The target is the plasmid stabilization protein ParE, from the Terrabacteria group: MAFAMAAYDIEIADLAVEELKGIRVNDRRRVVDAIRNQLTHQPTVTTRNRKRLESAVPEFEHTPPVWELRVGEYRVFYDVDETGQVVYVRAVRRKQPGQTTEDIIA

The starting binder is a 122-residue nanobody: EVQLVESGGRLVRTGGSLRLSCAASGRTSIFIRMGWFRQAPGKEREVVAAISVNSGRTWHADFVKGRFTISRDNAKNTVYLQMNSLKPEDTAVYYCAAGAFNYGFTLGLFYWGQGTQVTVSS

Co-folded model of the target and the binder:
């Protein structure tokens, strides 16, 4: 009944590590839990919390296409090497009400 | 809280073998990788081997390739380091680490054990 799904390895880029270090410990734990729980399987399937960026061009290092994972007020930006089965977490940003994706990735 | 407990370090002769164990407990759901580091007196801590929690994919530093093997018990939060063909240069305190860290560069959110001494005599 449950199908076996590929498990992706997760790499957290140096920028994202530093950004995670800069947020509250409880928030950091929630974000890392979400990264592991939601990006290990099917990281390129759109859900309520995961979507592909359509037109925005991030300022940080990335390999298109870039994806966004929503975790409360935080946004995790990542891209995926499907051949290697690796998710690369590139940035972790806080999105406040009224901000756009373009506001937080530049 | 997260706790990592290493065991298995001891005195062995050159050419001998040793297996280190690291048992993890507590909030282990945030571990992306587990690994082994070592530190010889007067030297900086260096990565020896790492294993991905998700895939079981392994990485070994060049100075231990062919001699050391990292493995993990999937049913437990326990990681092992099988050390063969030991040399005096392998003498160090070996530390278990777990968390989110990049291969080969120790930047990240991770926890350390207290270490276990390995001594390799001539």
């Amino acid at each position: 009944m449950a199908f076996a799904m590929a498990a992706y390895d997760i790499e957290i880029a140096d920028l994202a590590v530093e950004e995670l270090k800069g947020i509250r410990v409880n928030d950091r734990r929630r974000v890392v839990d979400a990264i592991r729980n939601q990006l290990t399987h099917q990281p390129t399937v759109t859900t309520r919390n995961r979507k592909r960026l359509e037109s925005a061009v991030p300022e940080f290092e990335h390999t298109p296409p870039v994806w966004e994972l929503r975790v409360g007020e935080y946004r995790v930006f990542y891209d995926v090497d499907e051949t290697g089965q690796v998710v690369y977490v590139r940035a972790v940003r806080r999105k406040q009400p009224g901000q756009t994706t373009e506001d937080i990735i530049a | 809280e997260v706790q990592l407990v290493e065991s298995g370090g001891r005195l062995v002769r050159t050419g001998g073998s040793l297996r280190l164990s690291c048992a993890a407990s507590g909030r282990t759901s945030i571990f992306i990788r587990m690994g082994w580091f070592r530190q010889a007196p007067g030297k900086e801590r260096e990565v020896v081997a790492a294993i991905s929690v998700n895939s079981g994919r392994t990485w070994h530093a060049d100075f231990v390739k062919g001699r050391f093997t990292i493995s993990r018990d999937n049913a437990k939060n326990t990681v092992y380091l099988q050390m063969n063909s030991l040399k005096p240069e392998d003498t160090a305190v070996y530390y278990c680490a777990a968390g989110a860290f990049n291969y080969g560069f120790t930047l990240g959110l991770f926890y350390w054990g207290q270490g276990t001494q390995v001594t390799v005599s001539s």

The site on ParE combines a strand bearing Asp9, Ile10, Glu11 and Ile12 with helical residues including Lys21, Arg28, Arg29, Asp33, Arg36 and Thr40. Numbering runs sequentially along each chain, without an antibody scheme. All structures and binding outcomes here are computed predictions, untested by experiment. Each variant is built on and compared with the working design, the best so far.

Q: Does R33Y give this binder better affinity for the target than the starting design has?

A: Yes, better predicted affinity. In CDR1, Arg33 forms a salt bridge with target Glu11 and a hydrogen bond to the Ile10 backbone, whereas tyrosine only grazes them. Binder Thr28 and Ile30 gain contacts with target Arg36 and Arg29, but other bonds disappear, so the contacts do not clearly explain the gain. R33Y is carried forward.

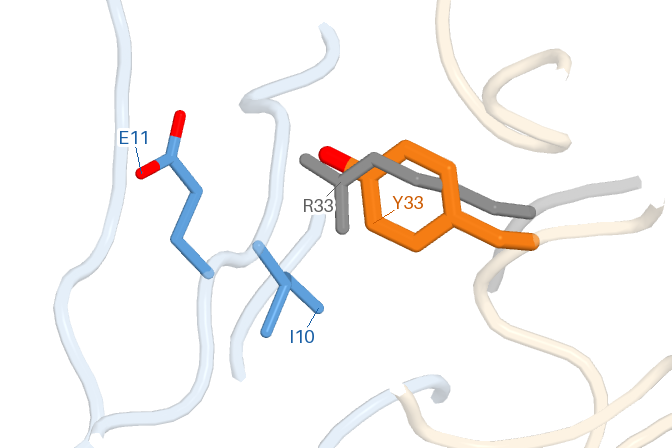
R33Y, with the old side chain gray, the new one orange, and target Ile10 and Glu11 blue. These views use one predicted model apiece and draw its polar contacts as dashes; the description keeps to bonds found in a majority of the models.

Q: What's the likely effect of V53W with N54Y?

A: Likely a large loss in binding. In CDR2, Asn54 hydrogen-bonds to target Thr40 and the Tyr8 backbone, while Val53 hardly reaches target Arg36. The variant cannot be placed reliably on ParE, perhaps because the two aromatic rings need too much room.

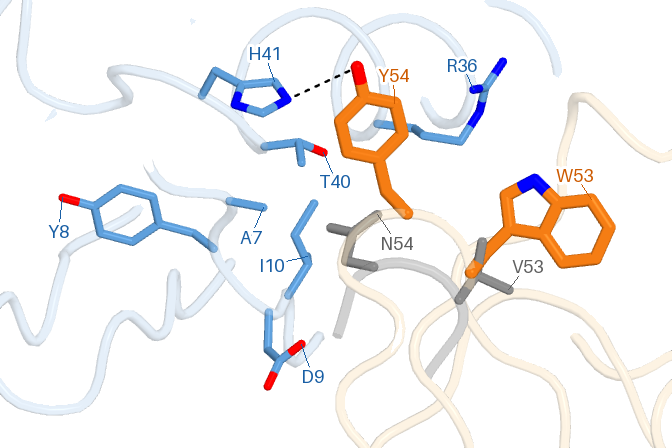
V53W and N54Y near target Tyr8, Arg36 and Thr40.

Q: If Y33R and N54D were made, would binding suffer?

A: No, it is predicted to improve. The restored Arg33 forms salt bridges with target Asp9 and Glu11, and Asp54 trades asparagine's hydrogen bonds for a salt bridge with target Arg36. This becomes the working design. It differs from the start only by N54D, so that mutation accounts for its advantage over the start, probably through charge pairing.

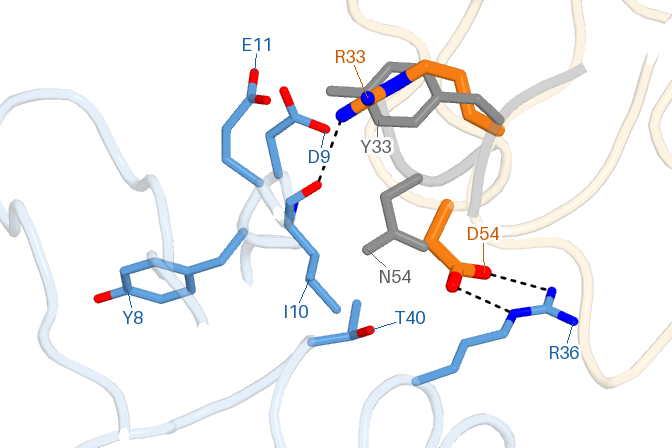
Y33R and N54D with target Asp9, Glu11, Arg36 and Thr40.

Q: Good or bad for binding: S52H?

A: Very bad, by prediction. Ser52 in CDR2 hydrogen-bonds to target Asp9. Histidine instead rests against Asp9 and bonds to the target Tyr8 backbone, while binder Ser55 loses its packing on Asp9. A small hydroxyl seems to suit this spot better than a ring.

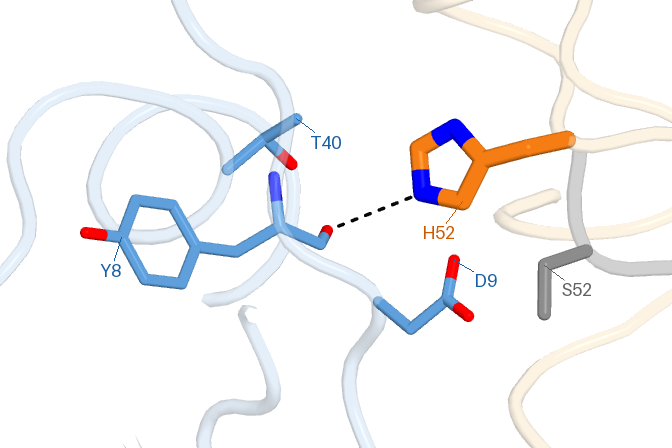
S52H beside target Tyr8, Asp9 and Thr40.

Q: Does L107D give better affinity than the working design has?

A: Yes, better modelled affinity. Leu107 in CDR3 lies against target Asp14, an awkward partner for a hydrocarbon side chain. Aspartate forms a salt bridge with target Lys21, which appears to outweigh both the nearby negative charge of target Glu18 and the loss of binder Arg33's bridge to Glu11. L107D joins the working design.

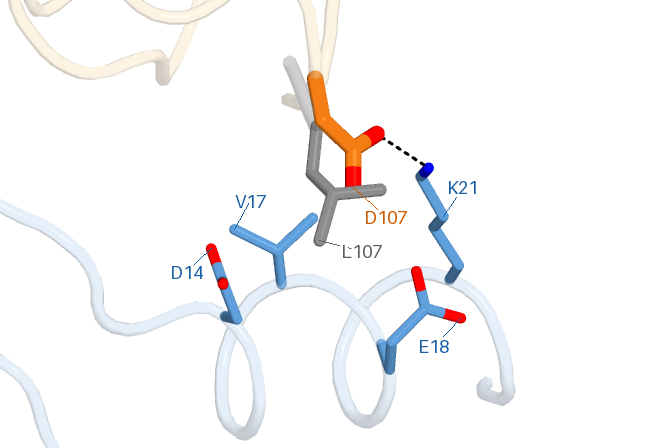
L107D among target Asp14, Glu18 and Lys21.

Q: What's the likely effect of R33Y with S52H?

A: Likely a steep drop in binding. Binder Arg33 and Ser52 both hold target Asp9, and replacing them leaves no dependable model of the complex. Histidine is the likelier culprit given its earlier result alone, though tyrosine may contribute in this background.

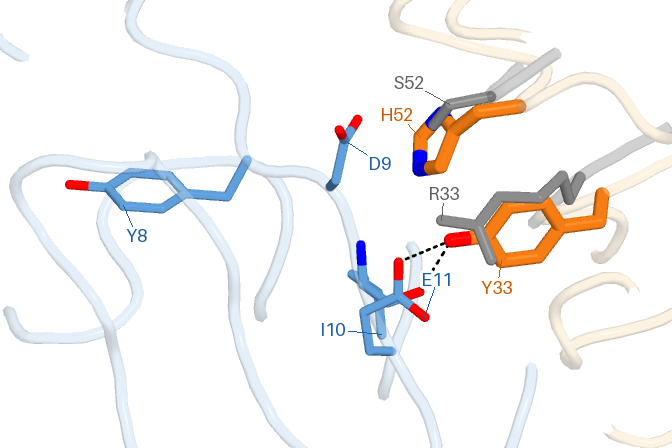
R33Y and S52H along target Tyr8 to Glu11.

Q: If N102D were made, would binding suffer?

A: Yes, predicted binding would suffer badly. Asn102 in CDR3 sits against target Glu11 and hydrogen-bonds to the Ile12 backbone. Aspartate has a similar shape, but lacks the amide donor and brings negative charge to an acidic strand. Either could explain why no convincing binding arrangement emerges.

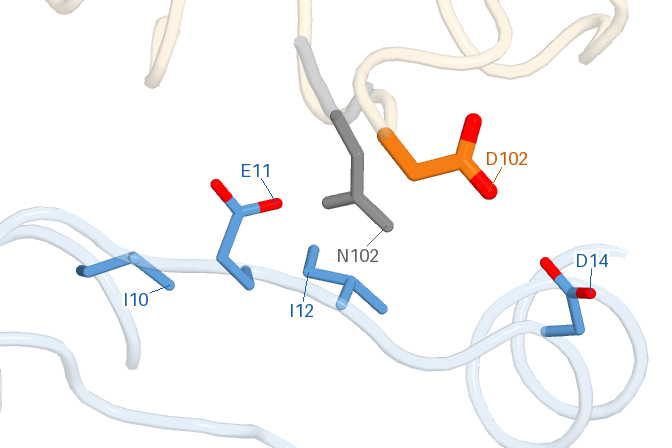
N102D near target Glu11, Ile12 and Asp14.

Q: Good or bad for binding: G108E with Y111R?

A: Bad, with a large computed loss. Both original CDR3 residues only skim ParE. Glu108 now meets target Arg28, while Arg111 finds no lasting partner. Binder Ile30, Asn102 and Tyr103 all lose contacts, suggesting a shifted fit that cannot be blamed on either mutation alone.

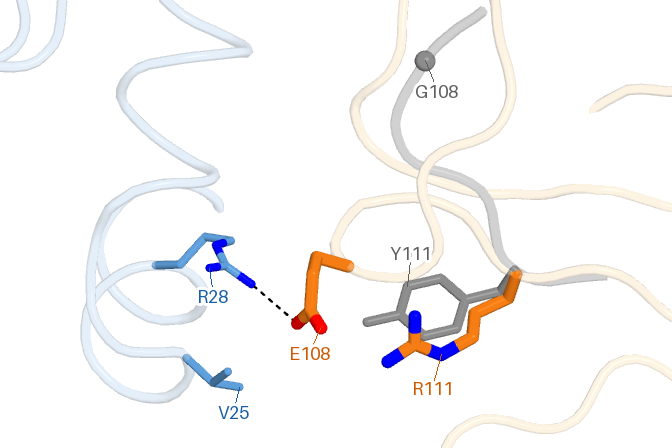
G108E and Y111R with target Val25 and Arg28, the old binder laid onto the new pose.

Q: Does D54G give better affinity than the working design has?

A: No, much poorer predicted affinity. In the working design, Asp54 pairs with target Arg36 and hydrogen-bonds to Thr40. Glycine has no side chain to do either, and binder Ser29 and Ile32 also lose their hold on Arg36. The aspartate seems to anchor this patch.

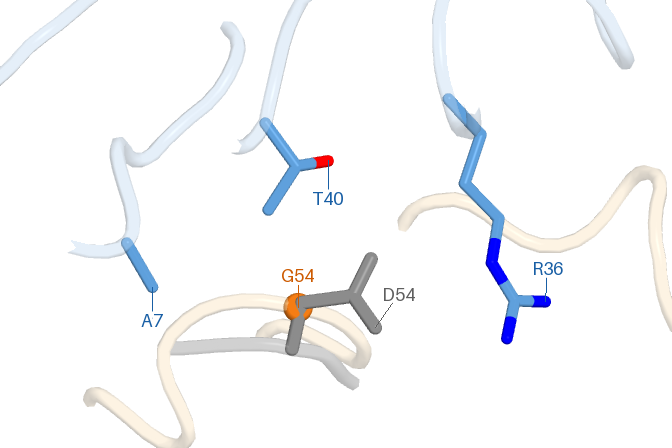
D54G with target Ala7, Arg36 and Thr40.

Q: What's the likely effect of F31E?

A: Likely a large loss in binding. This CDR1 position keeps its backbone hydrogen bond to target Arg36, while neighbouring binder Ile32 shifts from Arg36 to target Val32. These modest changes do not explain so large a loss.

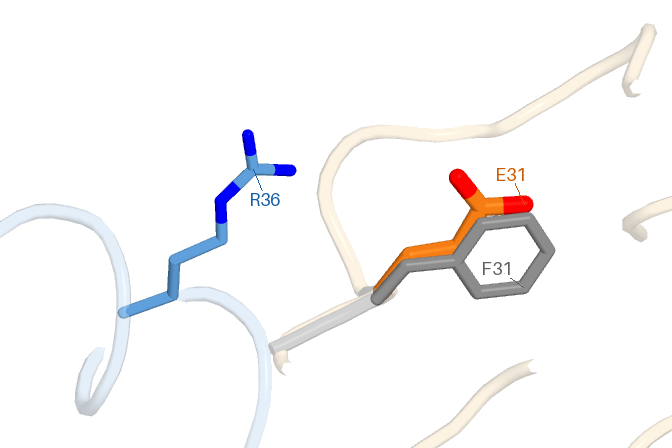
F31E beside target Arg36.

Q: If V53Q and D54Y were made, would binding suffer?

A: Yes, it is expected to suffer severely. Tyrosine removes the binder's charge partner for target Arg36, and the complex can no longer be modelled with confidence. Both variants with Tyr54 fare this way, but both also alter the lightly engaged Val53, so the effects cannot be separated.

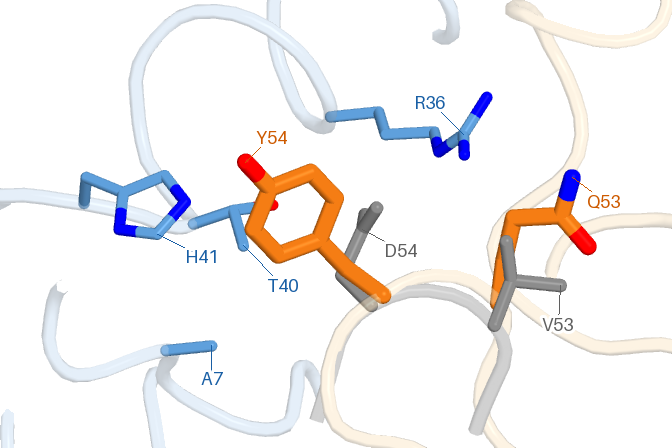
V53Q and D54Y near target Arg36, Thr40 and His41.

Q: Good or bad for binding: I30K?

A: Predicted to be very bad. Ile30 in CDR1 nestles against target Arg29 and Asp33. Lysine lies along target Arg29 and Val32, putting two positive charges close together, and binder Thr28 loses its backbone bond to Arg36. Repulsion is a plausible cause.

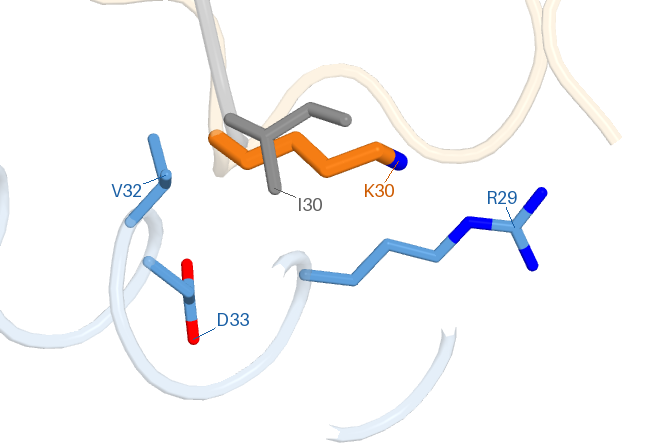
I30K among target Arg29, Val32 and Asp33.

Q: Does I32A give better affinity than the working design has?

A: No, far poorer computed affinity. Ile32 in CDR1 contacts target Ile10 and Arg36, spanning strand and helix. With alanine the binder has no reliable placement, suggesting that this position needs hydrophobic bulk.

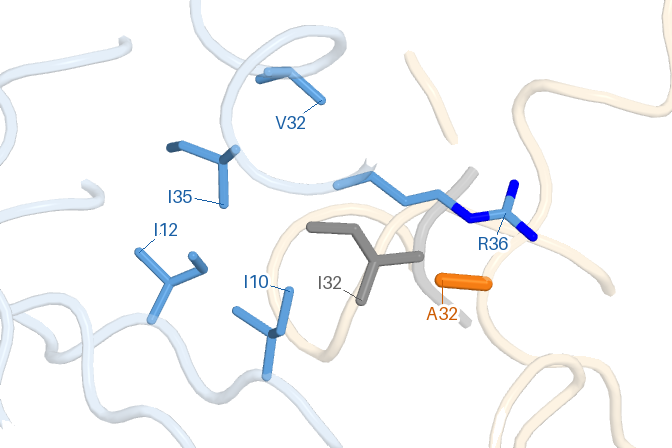
I32A with target Ile10, Ile12, Val32, Ile35 and Arg36.

Q: What's the likely effect of R57H?

A: Likely no real change. Arg57 in CDR2 forms a salt bridge with target Asp9 and bonds to the Gly84 backbone. Histidine gives up both, but still touches Asp9 and hydrogen-bonds to it, which apparently suffices. The working design keeps arginine.

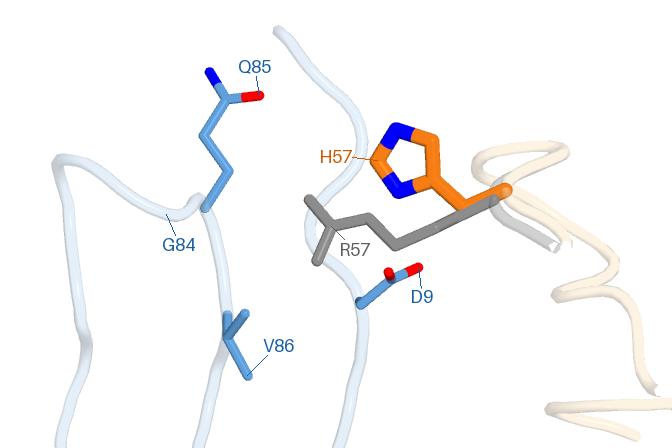
R57H near target Asp9 and Gly84.

Q: If A100V and Y111F were made, would binding suffer?

A: Yes, modelled binding would suffer. In CDR3, Val100 presses against target Ile12 and Val32, which alanine scarcely reaches, while Phe111 loses tyrosine's faint contact with target Arg29. Binder Thr28, Ile30 and Leu109 each lose a contact, so added local packing may come at a cost elsewhere. Neither mutation is tested alone.

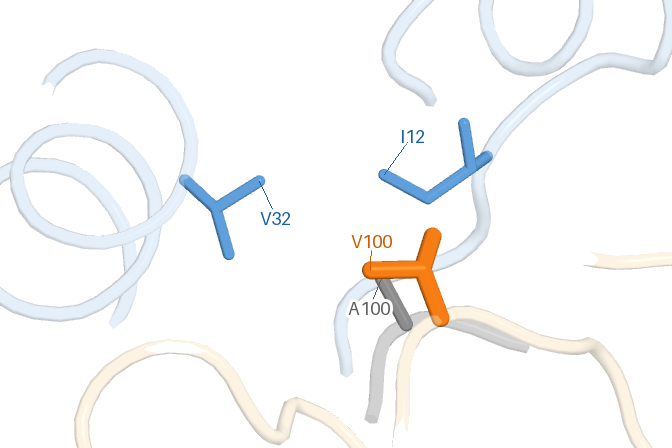
A100V with target Ile12 and Val32.

Q: Good or bad for binding: R27S?

A: Bad, according to the prediction. Arg27 in CDR1 leans on target Arg29 despite their like charges. Serine is nearly out of reach, and binder Thr28 and Ile30 lose contacts with target Arg36 and Asp33. The long side chain may help position the loop.

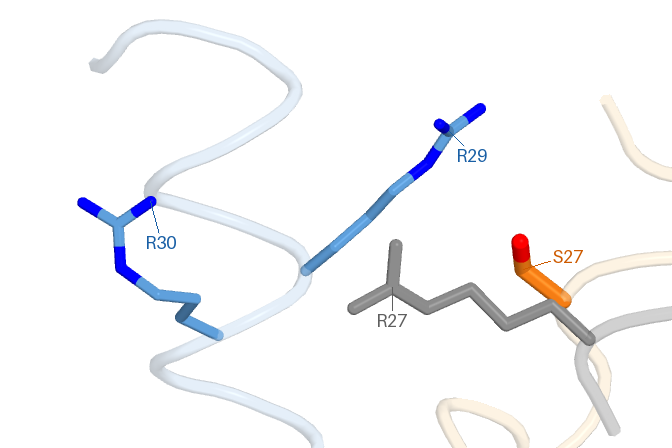
R27S near target Arg29 and Arg30.

Q: Does F31L give better affinity than the working design has?

A: No, about equal predicted affinity. Leucine loses binder Phe31's backbone bond to target Arg36 at no clear cost, whereas glutamate keeps it and fares far worse. Hydrophobic character may therefore matter more here than that bond. Phe31 stays.

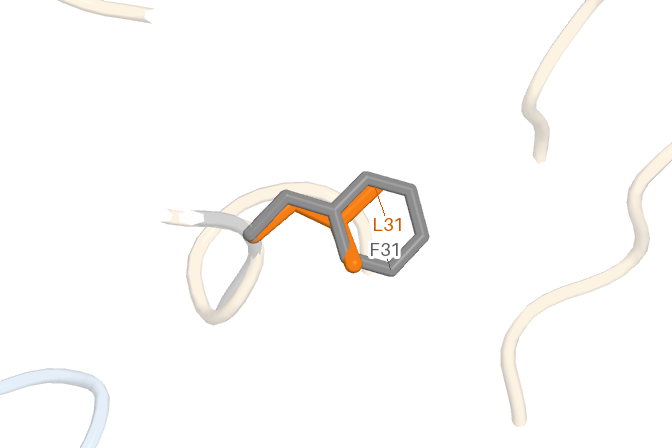
F31L, with no target residue close enough to be drawn.

The best design overall carries N54D and L107D and is predicted to bind far better than the start: EVQLVESGGRLVRTGGSLRLSCAASGRTSIFIRMGWFRQAPGKEREVVAAISVDSGRTWHADFVKGRFTISRDNAKNTVYLQMNSLKPEDTAVYYCAAGAFNYGFTDGLFYWGQGTQVTVSS

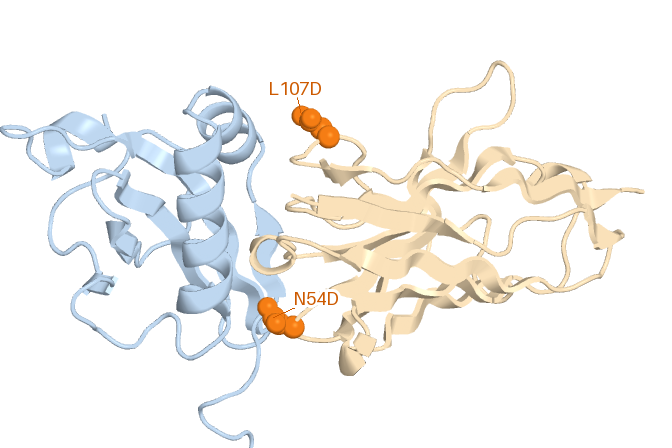
The final complex, with ParE pale blue, the binder pale orange, and the side chains changed by N54D and L107D as orange spheres.

The predictions favor a binder that meets ParE's basic helical residues with acids: Asp54 for target Arg36, and Asp107 for target Lys21. Along the acidic strand they favor compact hydrogen-bond donors, Ser52 for target Asp9 and Asn102 for the Ile12 backbone. The binder's arginines there look less essential, since position 57 accepts histidine and position 33 does better with tyrosine in the starting background. In CDR1, they favor the long Arg27, hydrophobic Ile30 and Ile32, and phenylalanine or leucine at 31.

They disfavor lysine at binder position 30, acids at 31 or 102, histidine at 52, and shortened side chains at 27, 32 or 54. Bulkier pairs at 53 and 54 also fare poorly, as do the paired CDR3 mutations that replace Tyr111.